Researcher: The target is a DUF6894 domain-containing protein from Methylobacterium, possibly just one domain of it: MPQRYFFRLVHAETVIEDPTGVVADDLDQALVEALAAIAELRTEGELPGDAGDWQLEIKDEAGILLSTLHLD

The starting binder is an antibody Fv: VH: DVQLQESGPSLVKPSQTLSLTCSVTGDSVSSRGWSWIRKFPGNRLEYMGYVQPRDLLFYNPSLKSRISITRDTSKNQYYLDLNSVTTEDTATYYCANLKGEYWGQGTLVTVSA VL: DIVLTQSPATLSVTPGNSVSLSCRASQSVSSKLHWYQQKSHESPRLLIKAASTLESGIPSRFSGSGSGTDFTLSINSVETEDFGMYFCQQDYNVLLTFGGGTKLEIK

Folding the sequences together gives this model.
């Protein structure tokens, strides 16, 4: 059953939040969609910050941390 | 051509919520990042926060408990709400795109009893 | 927070002379350092992006240089319309910050 996943981008202890989240079938699909959105922001020059030392955090509707990816 | 214009009250009482609107023409409010910036007396500029495509949000940690930035694609506007204001929130408020290419004219907001 | 320190705070110049304005970052910002001009009663205007790239429509007498922590805005042969405030700004961090500004005024 699909559920809503929420993302946070963390860079140098600062955070970009996704308060809306994305509905996905599972965590793997949610990660694919989050990574695609991040890549689009970077390509368009709409993501402040340098390329290094980013983390992508994904939580469920209850606020439980499901995954953390280091993006580099 | 992209144009931005701030609107809202010029005088707000302490403890109230400061609410401003930025009207965007010449581009979609959903297609790029949009920010709120303020200039204090004494020429200090501060980024308050920004909203990005897919409604990704950043709030300056100094304001996080008081600030809300939202947008309405049907009106092509985005908004600032700053709660519990004090006289220290007196500033000129600007809307701008995140890359700083387009700015509104700025609106002076005075917080005074 | 990345602190940007601009110097001098005020710079007096006779039109026709050249000036350089300094911005020093509290940590490396690579080349993610931008320059704005703000004249009295106007909004900030982007001049230089990414340390050295002149924004479209900005006169060629403006140029920028530097990387890492030390950055310079140069104005060759200052004109009367150039007087006003100049700010540097970084987007190396998610929390964007401005410098304290340099006021360029007529000598």

Where does it sit?

Modeller: On a site spanning the target's strand residues around H11, T14 and I16, a helix bearing A37, E40 and L41, and the loop from G45 to D50. All structures and outcomes here are computed, not measured. Numbering is sequential along each chain, rather than by an antibody scheme.

Researcher: For tighter binding, is light-chain N93->W with L95->F worth synthesizing?

Modeller: No, it is predicted to bind far worse, so the start remains the running best. Light-chain N93 hydrogen-bonds to target T14, which light-chain L95 only grazes. Two aromatics may crowd that spot, but the variant has no reliable pose to check.

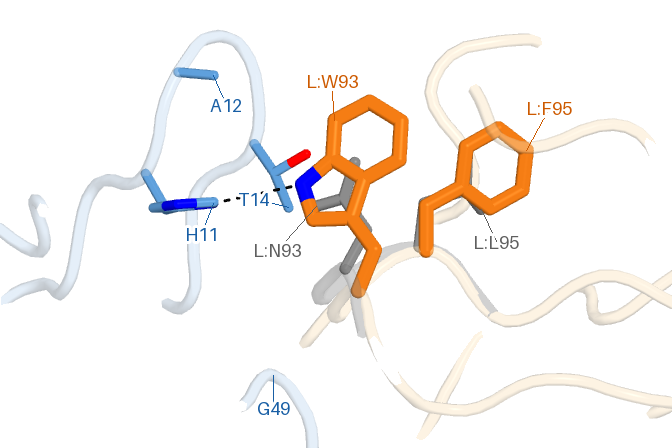
Light-chain N93->W and L95->F near target H11 and T14, with old side chains gray, new ones orange and target residues blue. Here and below, any dashes link polar atoms that lie close in one sampled model; the text follows the consensus of the predictions, so the two can differ.

Researcher: Does binding survive heavy-chain Y50->N intact?

Modeller: No, predicted binding weakens. The tyrosine rests against target P48, and aromatic rings pair well with proline. Small, polar asparagine probably cannot replace that surface, though its placement is uncertain.

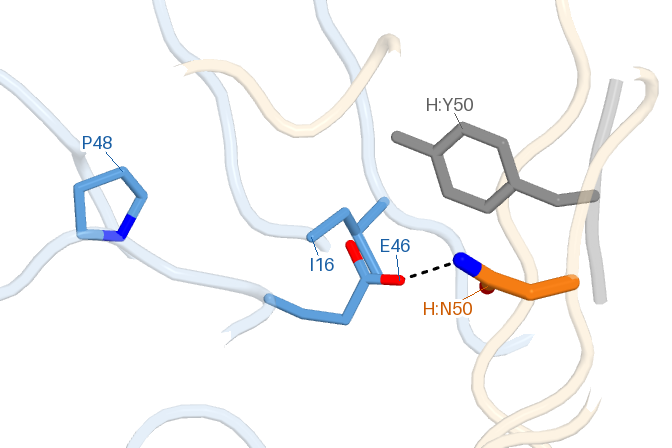
Heavy-chain Y50->N near target I16, E46 and P48.

Researcher: Is heavy-chain Q52->V with K99->H predicted to strengthen or weaken binding?

Modeller: Predicted to strengthen it, and both mutations carry forward. Heavy-chain position 52 trades a hydrogen bond to the target's E46 backbone for hydrophobic contact with L41. Heavy-chain H99 hydrogen-bonds to the target's G45 backbone, replacing lysine's E44 backbone bond, G45 packing and E46 salt bridge. Nonpolar packing may outweigh the lost polar contacts, but neither mutation can be credited alone.

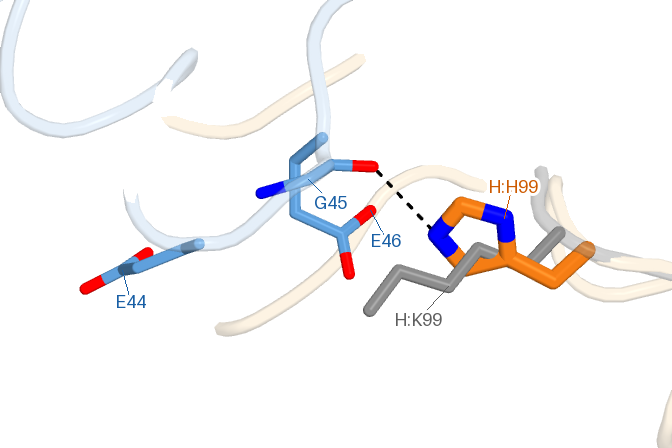
Heavy-chain K99->H beside target E44, G45 and E46.

Researcher: Is light-chain K32->Y a gain or a loss?

Modeller: A large predicted loss against the running best. The lysine hydrogen-bonds to the target's G49 backbone. Losing that bond may matter, but with no dependable pose for the variant, the cause stays open.

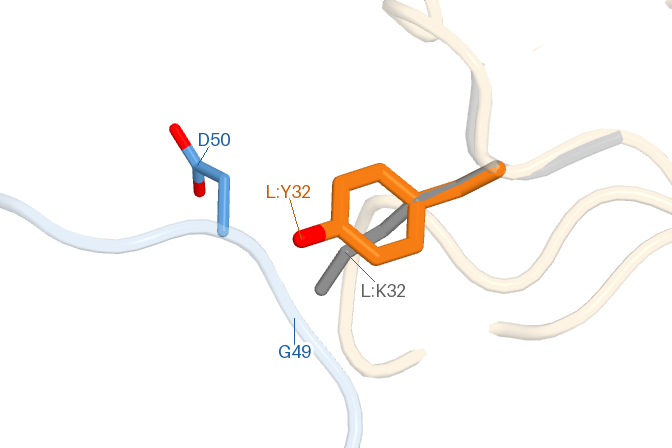
Light-chain K32->Y, laid onto the earlier design's pose, near target G49 and D50.

Researcher: True or false: heavy-chain R32->S, G33->S and Y50->K together favor binding.

Modeller: False; they are predicted to disfavor it heavily, and the complex is uncertain. Beforehand, heavy-chain R32 brushes target E46, and heavy-chain G33 bonds to it through its backbone. Removing the ring from target P48 again is a plausible cause, though the three effects cannot be separated.

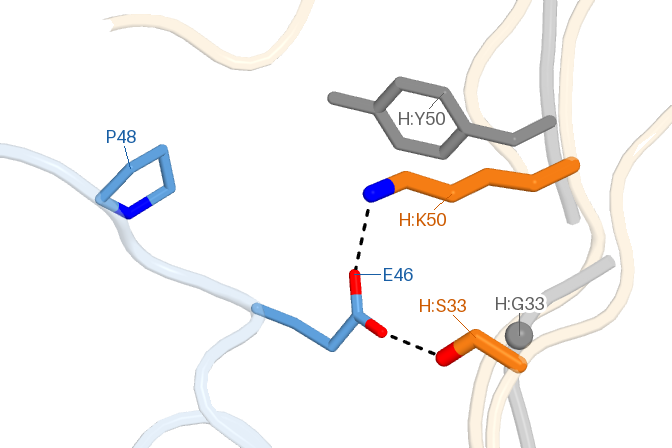
Heavy-chain Y50->K and G33->S near target E46 and P48.

Researcher: Determine whether binding rises after heavy-chain L98->E with light-chain D91->E.

Modeller: No, computed binding falls. Heavy-chain L98 lies against target E46 and P48; glutamate keeps the proline contact but brings a negative charge near E46, probably causing repulsion. Light-chain E91 touches target P48 but lacks the aspartate residue's backbone bond to target G49, which may also cost something.

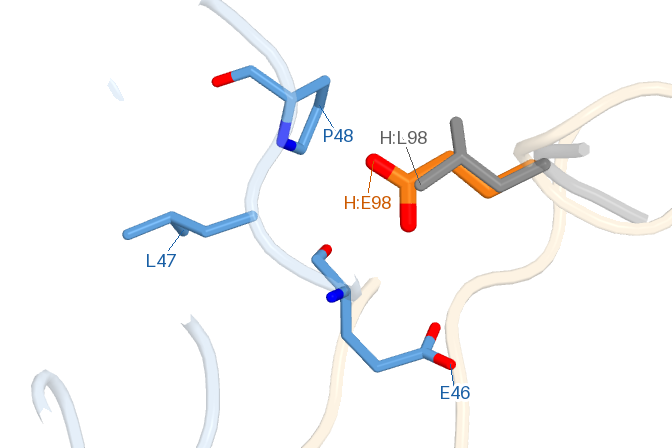
Heavy-chain L98->E beside target E46, L47 and P48.

Researcher: Is light-chain K32->Y with N93->D and V94->I worth making for tighter binding?

Modeller: Yes, predicted binding improves, and this becomes the running best. Light-chain Y32 exchanges lysine's backbone contact for packing against target G49 and D50 and a hydrogen bond to D50. Light-chain D93 hydrogen-bonds to target H11 and T14, where the preceding asparagine makes only glancing contacts. Light-chain I94 keeps valine's contacts with target H11, T14, I16 and W54, and also reaches V10 and V15. The same tyrosine fares badly alone, so its effect seems to depend on its companions.

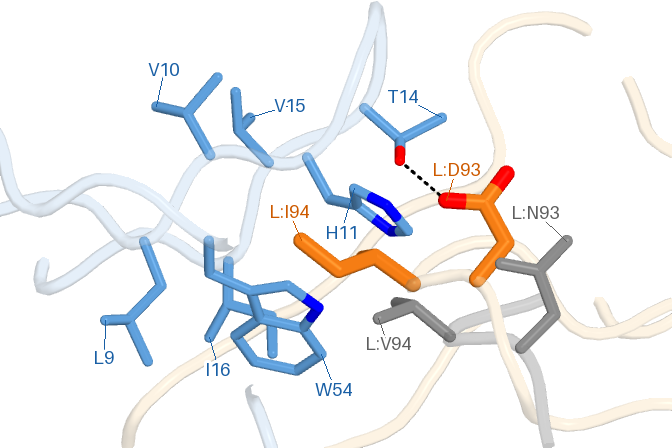
Light-chain V94->I and N93->D among target V10, H11, T14, V15, I16 and W54.

Researcher: Does binding survive heavy-chain V52->L, P53->Y and F58->P?

Modeller: No, modelled binding weakens sharply, with no trustworthy pose. Heavy-chain P53 nestles against target L41 and E46, while the other two hardly reach the target. Removing one proline and adding another could reshape the binder's loop.

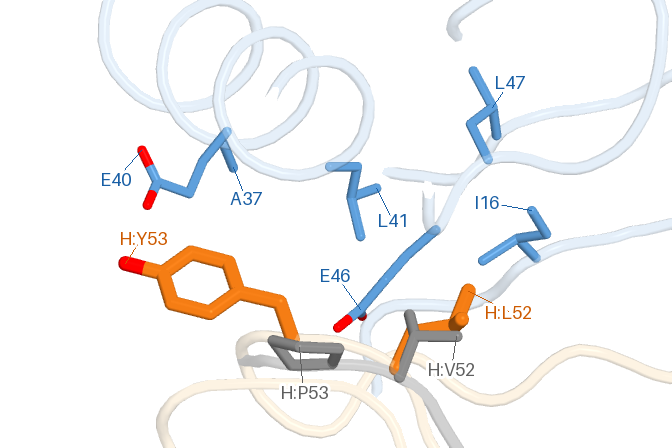
Heavy-chain P53->Y and V52->L near target A37, E40, L41 and E46.

Researcher: Do heavy-chain P53->E, R54->K and F58->V strengthen or weaken binding?

Modeller: They are predicted to weaken it greatly. This round replaces the proline again, along with the arginine lying against target A37. Glutamate may be unwelcome near target E40 and E46, but the new contacts are unresolved.

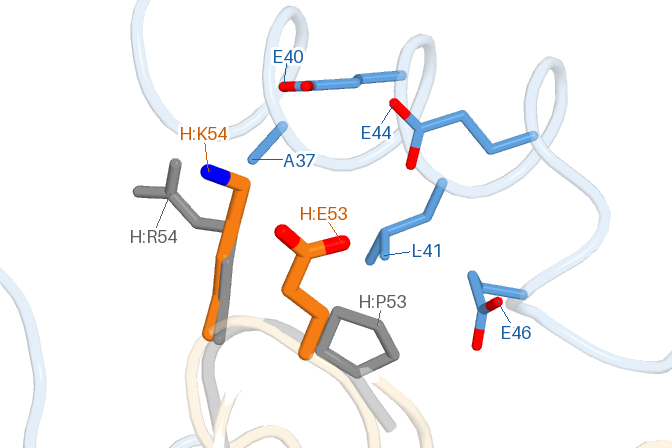
Heavy-chain P53->E and R54->K near target A37, E40, L41 and E46.

Researcher: Are heavy-chain R54->Q and F58->H with light-chain Y32->S a gain or a loss?

Modeller: A large loss, as computed. Serine is probably too short to cover target G49 and D50 as tyrosine does, and glutamine may not replace arginine at target A37. Without a credible pose, blame cannot be assigned.

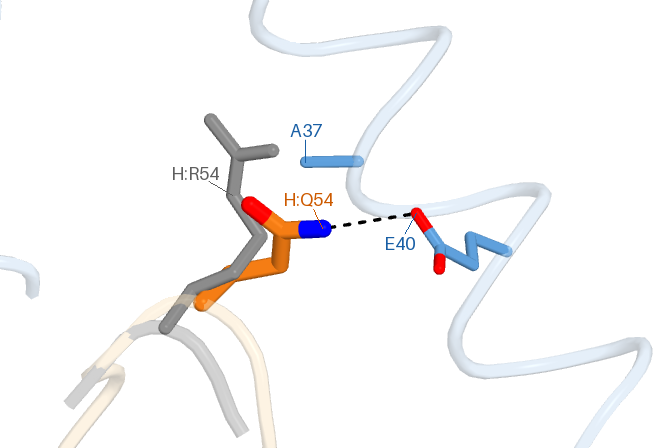
Heavy-chain R54->Q beside target A37 and E40.

Researcher: True or false: light-chain D91->S favors binding over the running best.

Modeller: False; it is predicted to disfavor it strongly. The backbone bond to target G49 persists, so the residue's own contacts do not explain this. Elsewhere, some contacts form while heavy-chain R32, Y50 and L98 lose their packing against target E46, I16 and L47, respectively. The aspartate may help organize the wider interface.

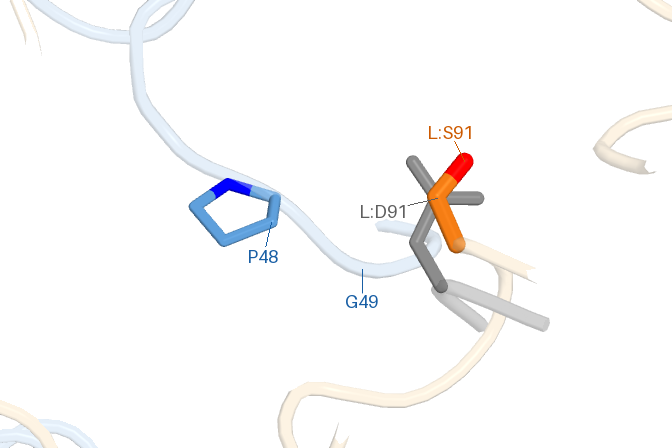
Light-chain D91->S beside target P48 and G49.

Researcher: Determine whether binding rises after heavy-chain G33->S.

Modeller: Yes, predicted binding rises, and serine joins the running best. It keeps glycine's backbone bond to target E46 and adds hydrogen bonds to that residue's backbone and side chain. Heavy-chain V52 and L98 also regain target L41 and P48, respectively. A small hydroxyl appears to suit this glutamate, suggesting that the earlier loss involving this serine comes from its companions or background.

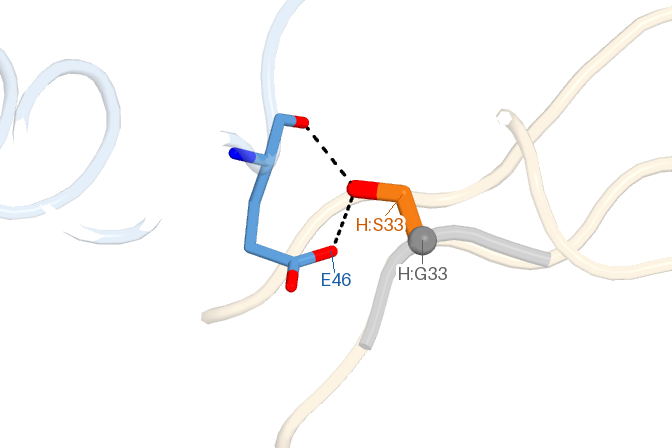
Heavy-chain G33->S beside target E46.

Researcher: Is heavy-chain R54->V worth synthesizing for tighter binding?

Modeller: No, it is expected to bind far worse. In the running best, arginine lies along target A37 and forms a salt bridge with E40. Valine merely skims target L41, apparently lacking the reach and charge this helix calls for.

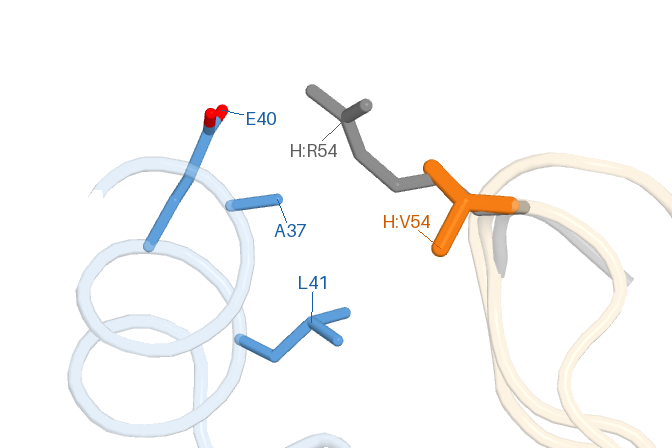
Heavy-chain R54->V near target A37, E40 and L41.

Researcher: Does binding survive the reversal, light-chain Y32->K, intact?

Modeller: No, it weakens in the prediction. Lysine recovers its bond to the target's G49 backbone but gives up the ring's packing and the hydrogen bond to target D50. This round isolates tyrosine's benefit in the current background.

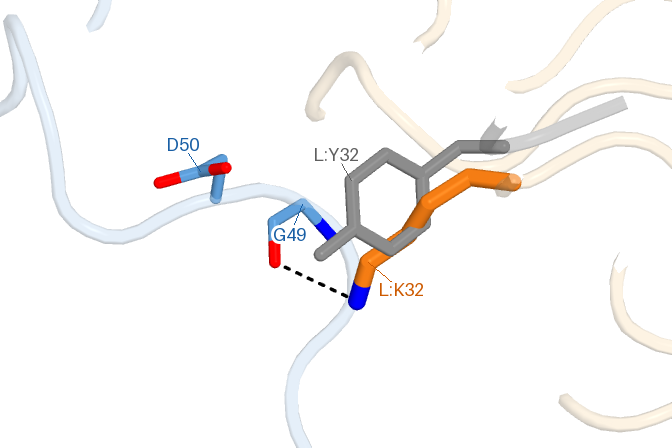
Light-chain Y32->K beside target G49 and D50.

Researcher: Does heavy-chain D55->N strengthen or weaken binding?

Modeller: Neither; predicted binding stays about the same, and aspartate stays. Both residues only brush target E17 and P19, with asparagine also grazing T20, so this charge seems to matter little.

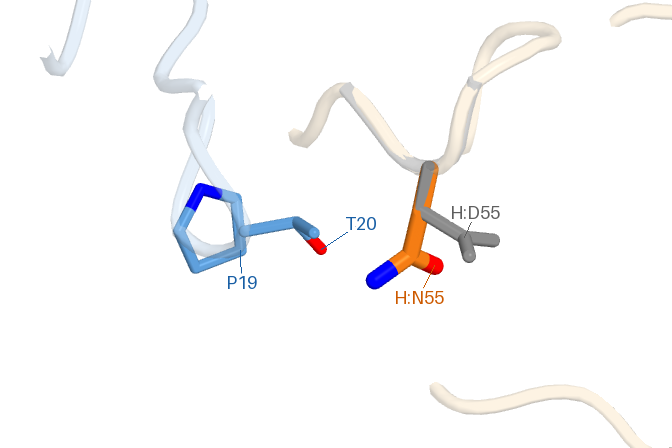
Heavy-chain D55->N near target P19 and T20.

Researcher: Are heavy-chain S33->M, R54->K and L98->I a gain or a loss?

Modeller: A large predicted loss, with no settled pose. Methionine lacks the hydroxyl that engages target E46, lysine may meet target E40 differently, and isoleucine may fit target L47 and P48 less well than leucine. Any of these could contribute.

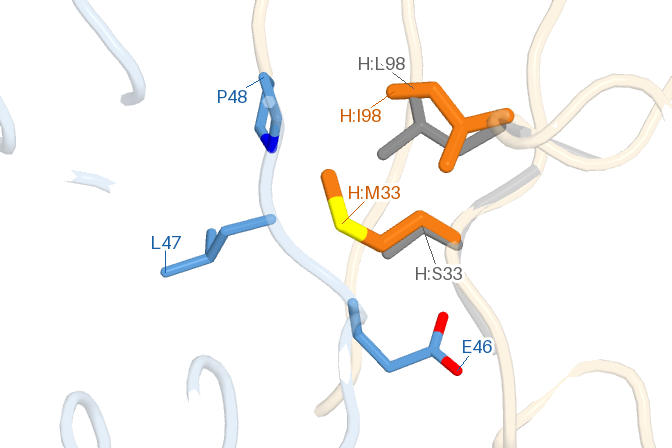
Heavy-chain S33->M and L98->I, laid onto the earlier design's pose, near target E46, L47 and P48.

Researcher: True or false: heavy-chain Y50->A with light-chain D93->S and L95->H favors binding.

Modeller: False; modelled binding drops steeply. Heavy-chain A50 loses the ring's contacts with target I16 and P48, and light-chain S93 loses the hydrogen bonds to target H11 and T14. Light-chain H95 packs more closely against T14 than leucine does, apparently too little to compensate.

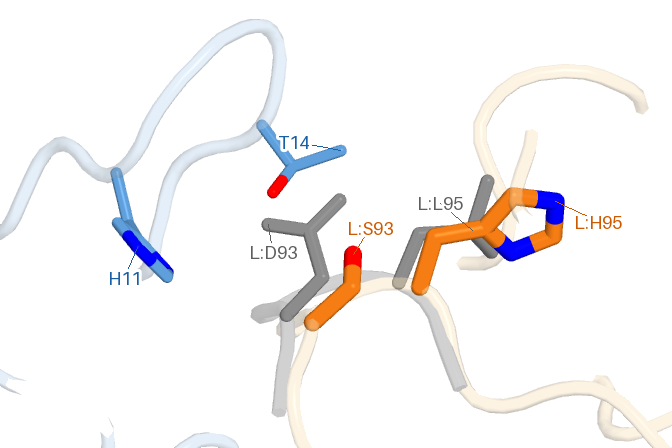
Light-chain D93->S and L95->H beside target H11 and T14.

Researcher: Which design is best overall?

Modeller: The one carrying heavy-chain G33->S, Q52->V and K99->H with light-chain K32->Y, N93->D and V94->I. It is predicted to bind far better than the start, with a confidently modelled interface: VH: DVQLQESGPSLVKPSQTLSLTCSVTGDSVSSRSWSWIRKFPGNRLEYMGYVVPRDLLFYNPSLKSRISITRDTSKNQYYLDLNSVTTEDTATYYCANLHGEYWGQGTLVTVSA VL: DIVLTQSPATLSVTPGNSVSLSCRASQSVSSYLHWYQQKSHESPRLLIKAASTLESGIPSRFSGSGSGTDFTLSINSVETEDFGMYFCQQDYDILLTFGGGTKLEIK

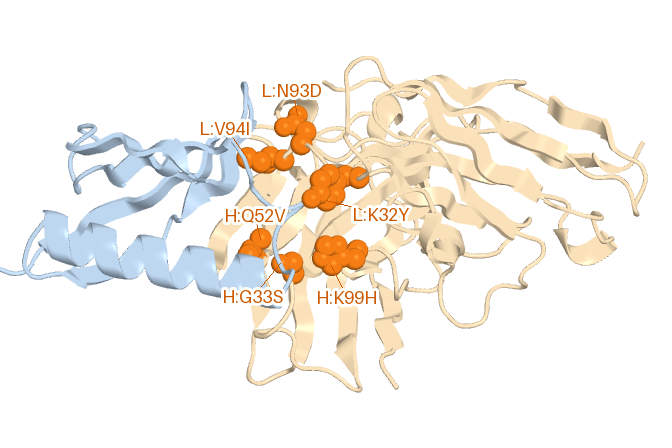
The whole final complex, with the target pale blue, the binder pale orange and side chains that differ from the start as orange spheres.

Researcher: What does this target want from a binder?

Modeller: Along the target's G45 to D50 loop, the predictions favor a small hydroxyl at heavy-chain 33, tyrosine at heavy-chain 50, aspartate at light-chain 91 and, given suitable companions, tyrosine at light-chain 32. At the helix, they favor long, positive arginine at heavy-chain 54. Hydrophobic heavy-chain V52, P53 and L98 and hydrogen-bonding H99 complete that region, though their support comes only from combined mutations. The same caveat applies on the strands, where light-chain D93 supplies hydrogen bonds and I94 broad nonpolar contact.

The predictions argue against shrinking heavy-chain Y50 or R54, or replacing light-chain D91. Less certainly, they disfavor added negative charge near target E46, paired aromatics at light-chain 93 and 95, and moving prolines within the heavy-chain loop that meets the helix.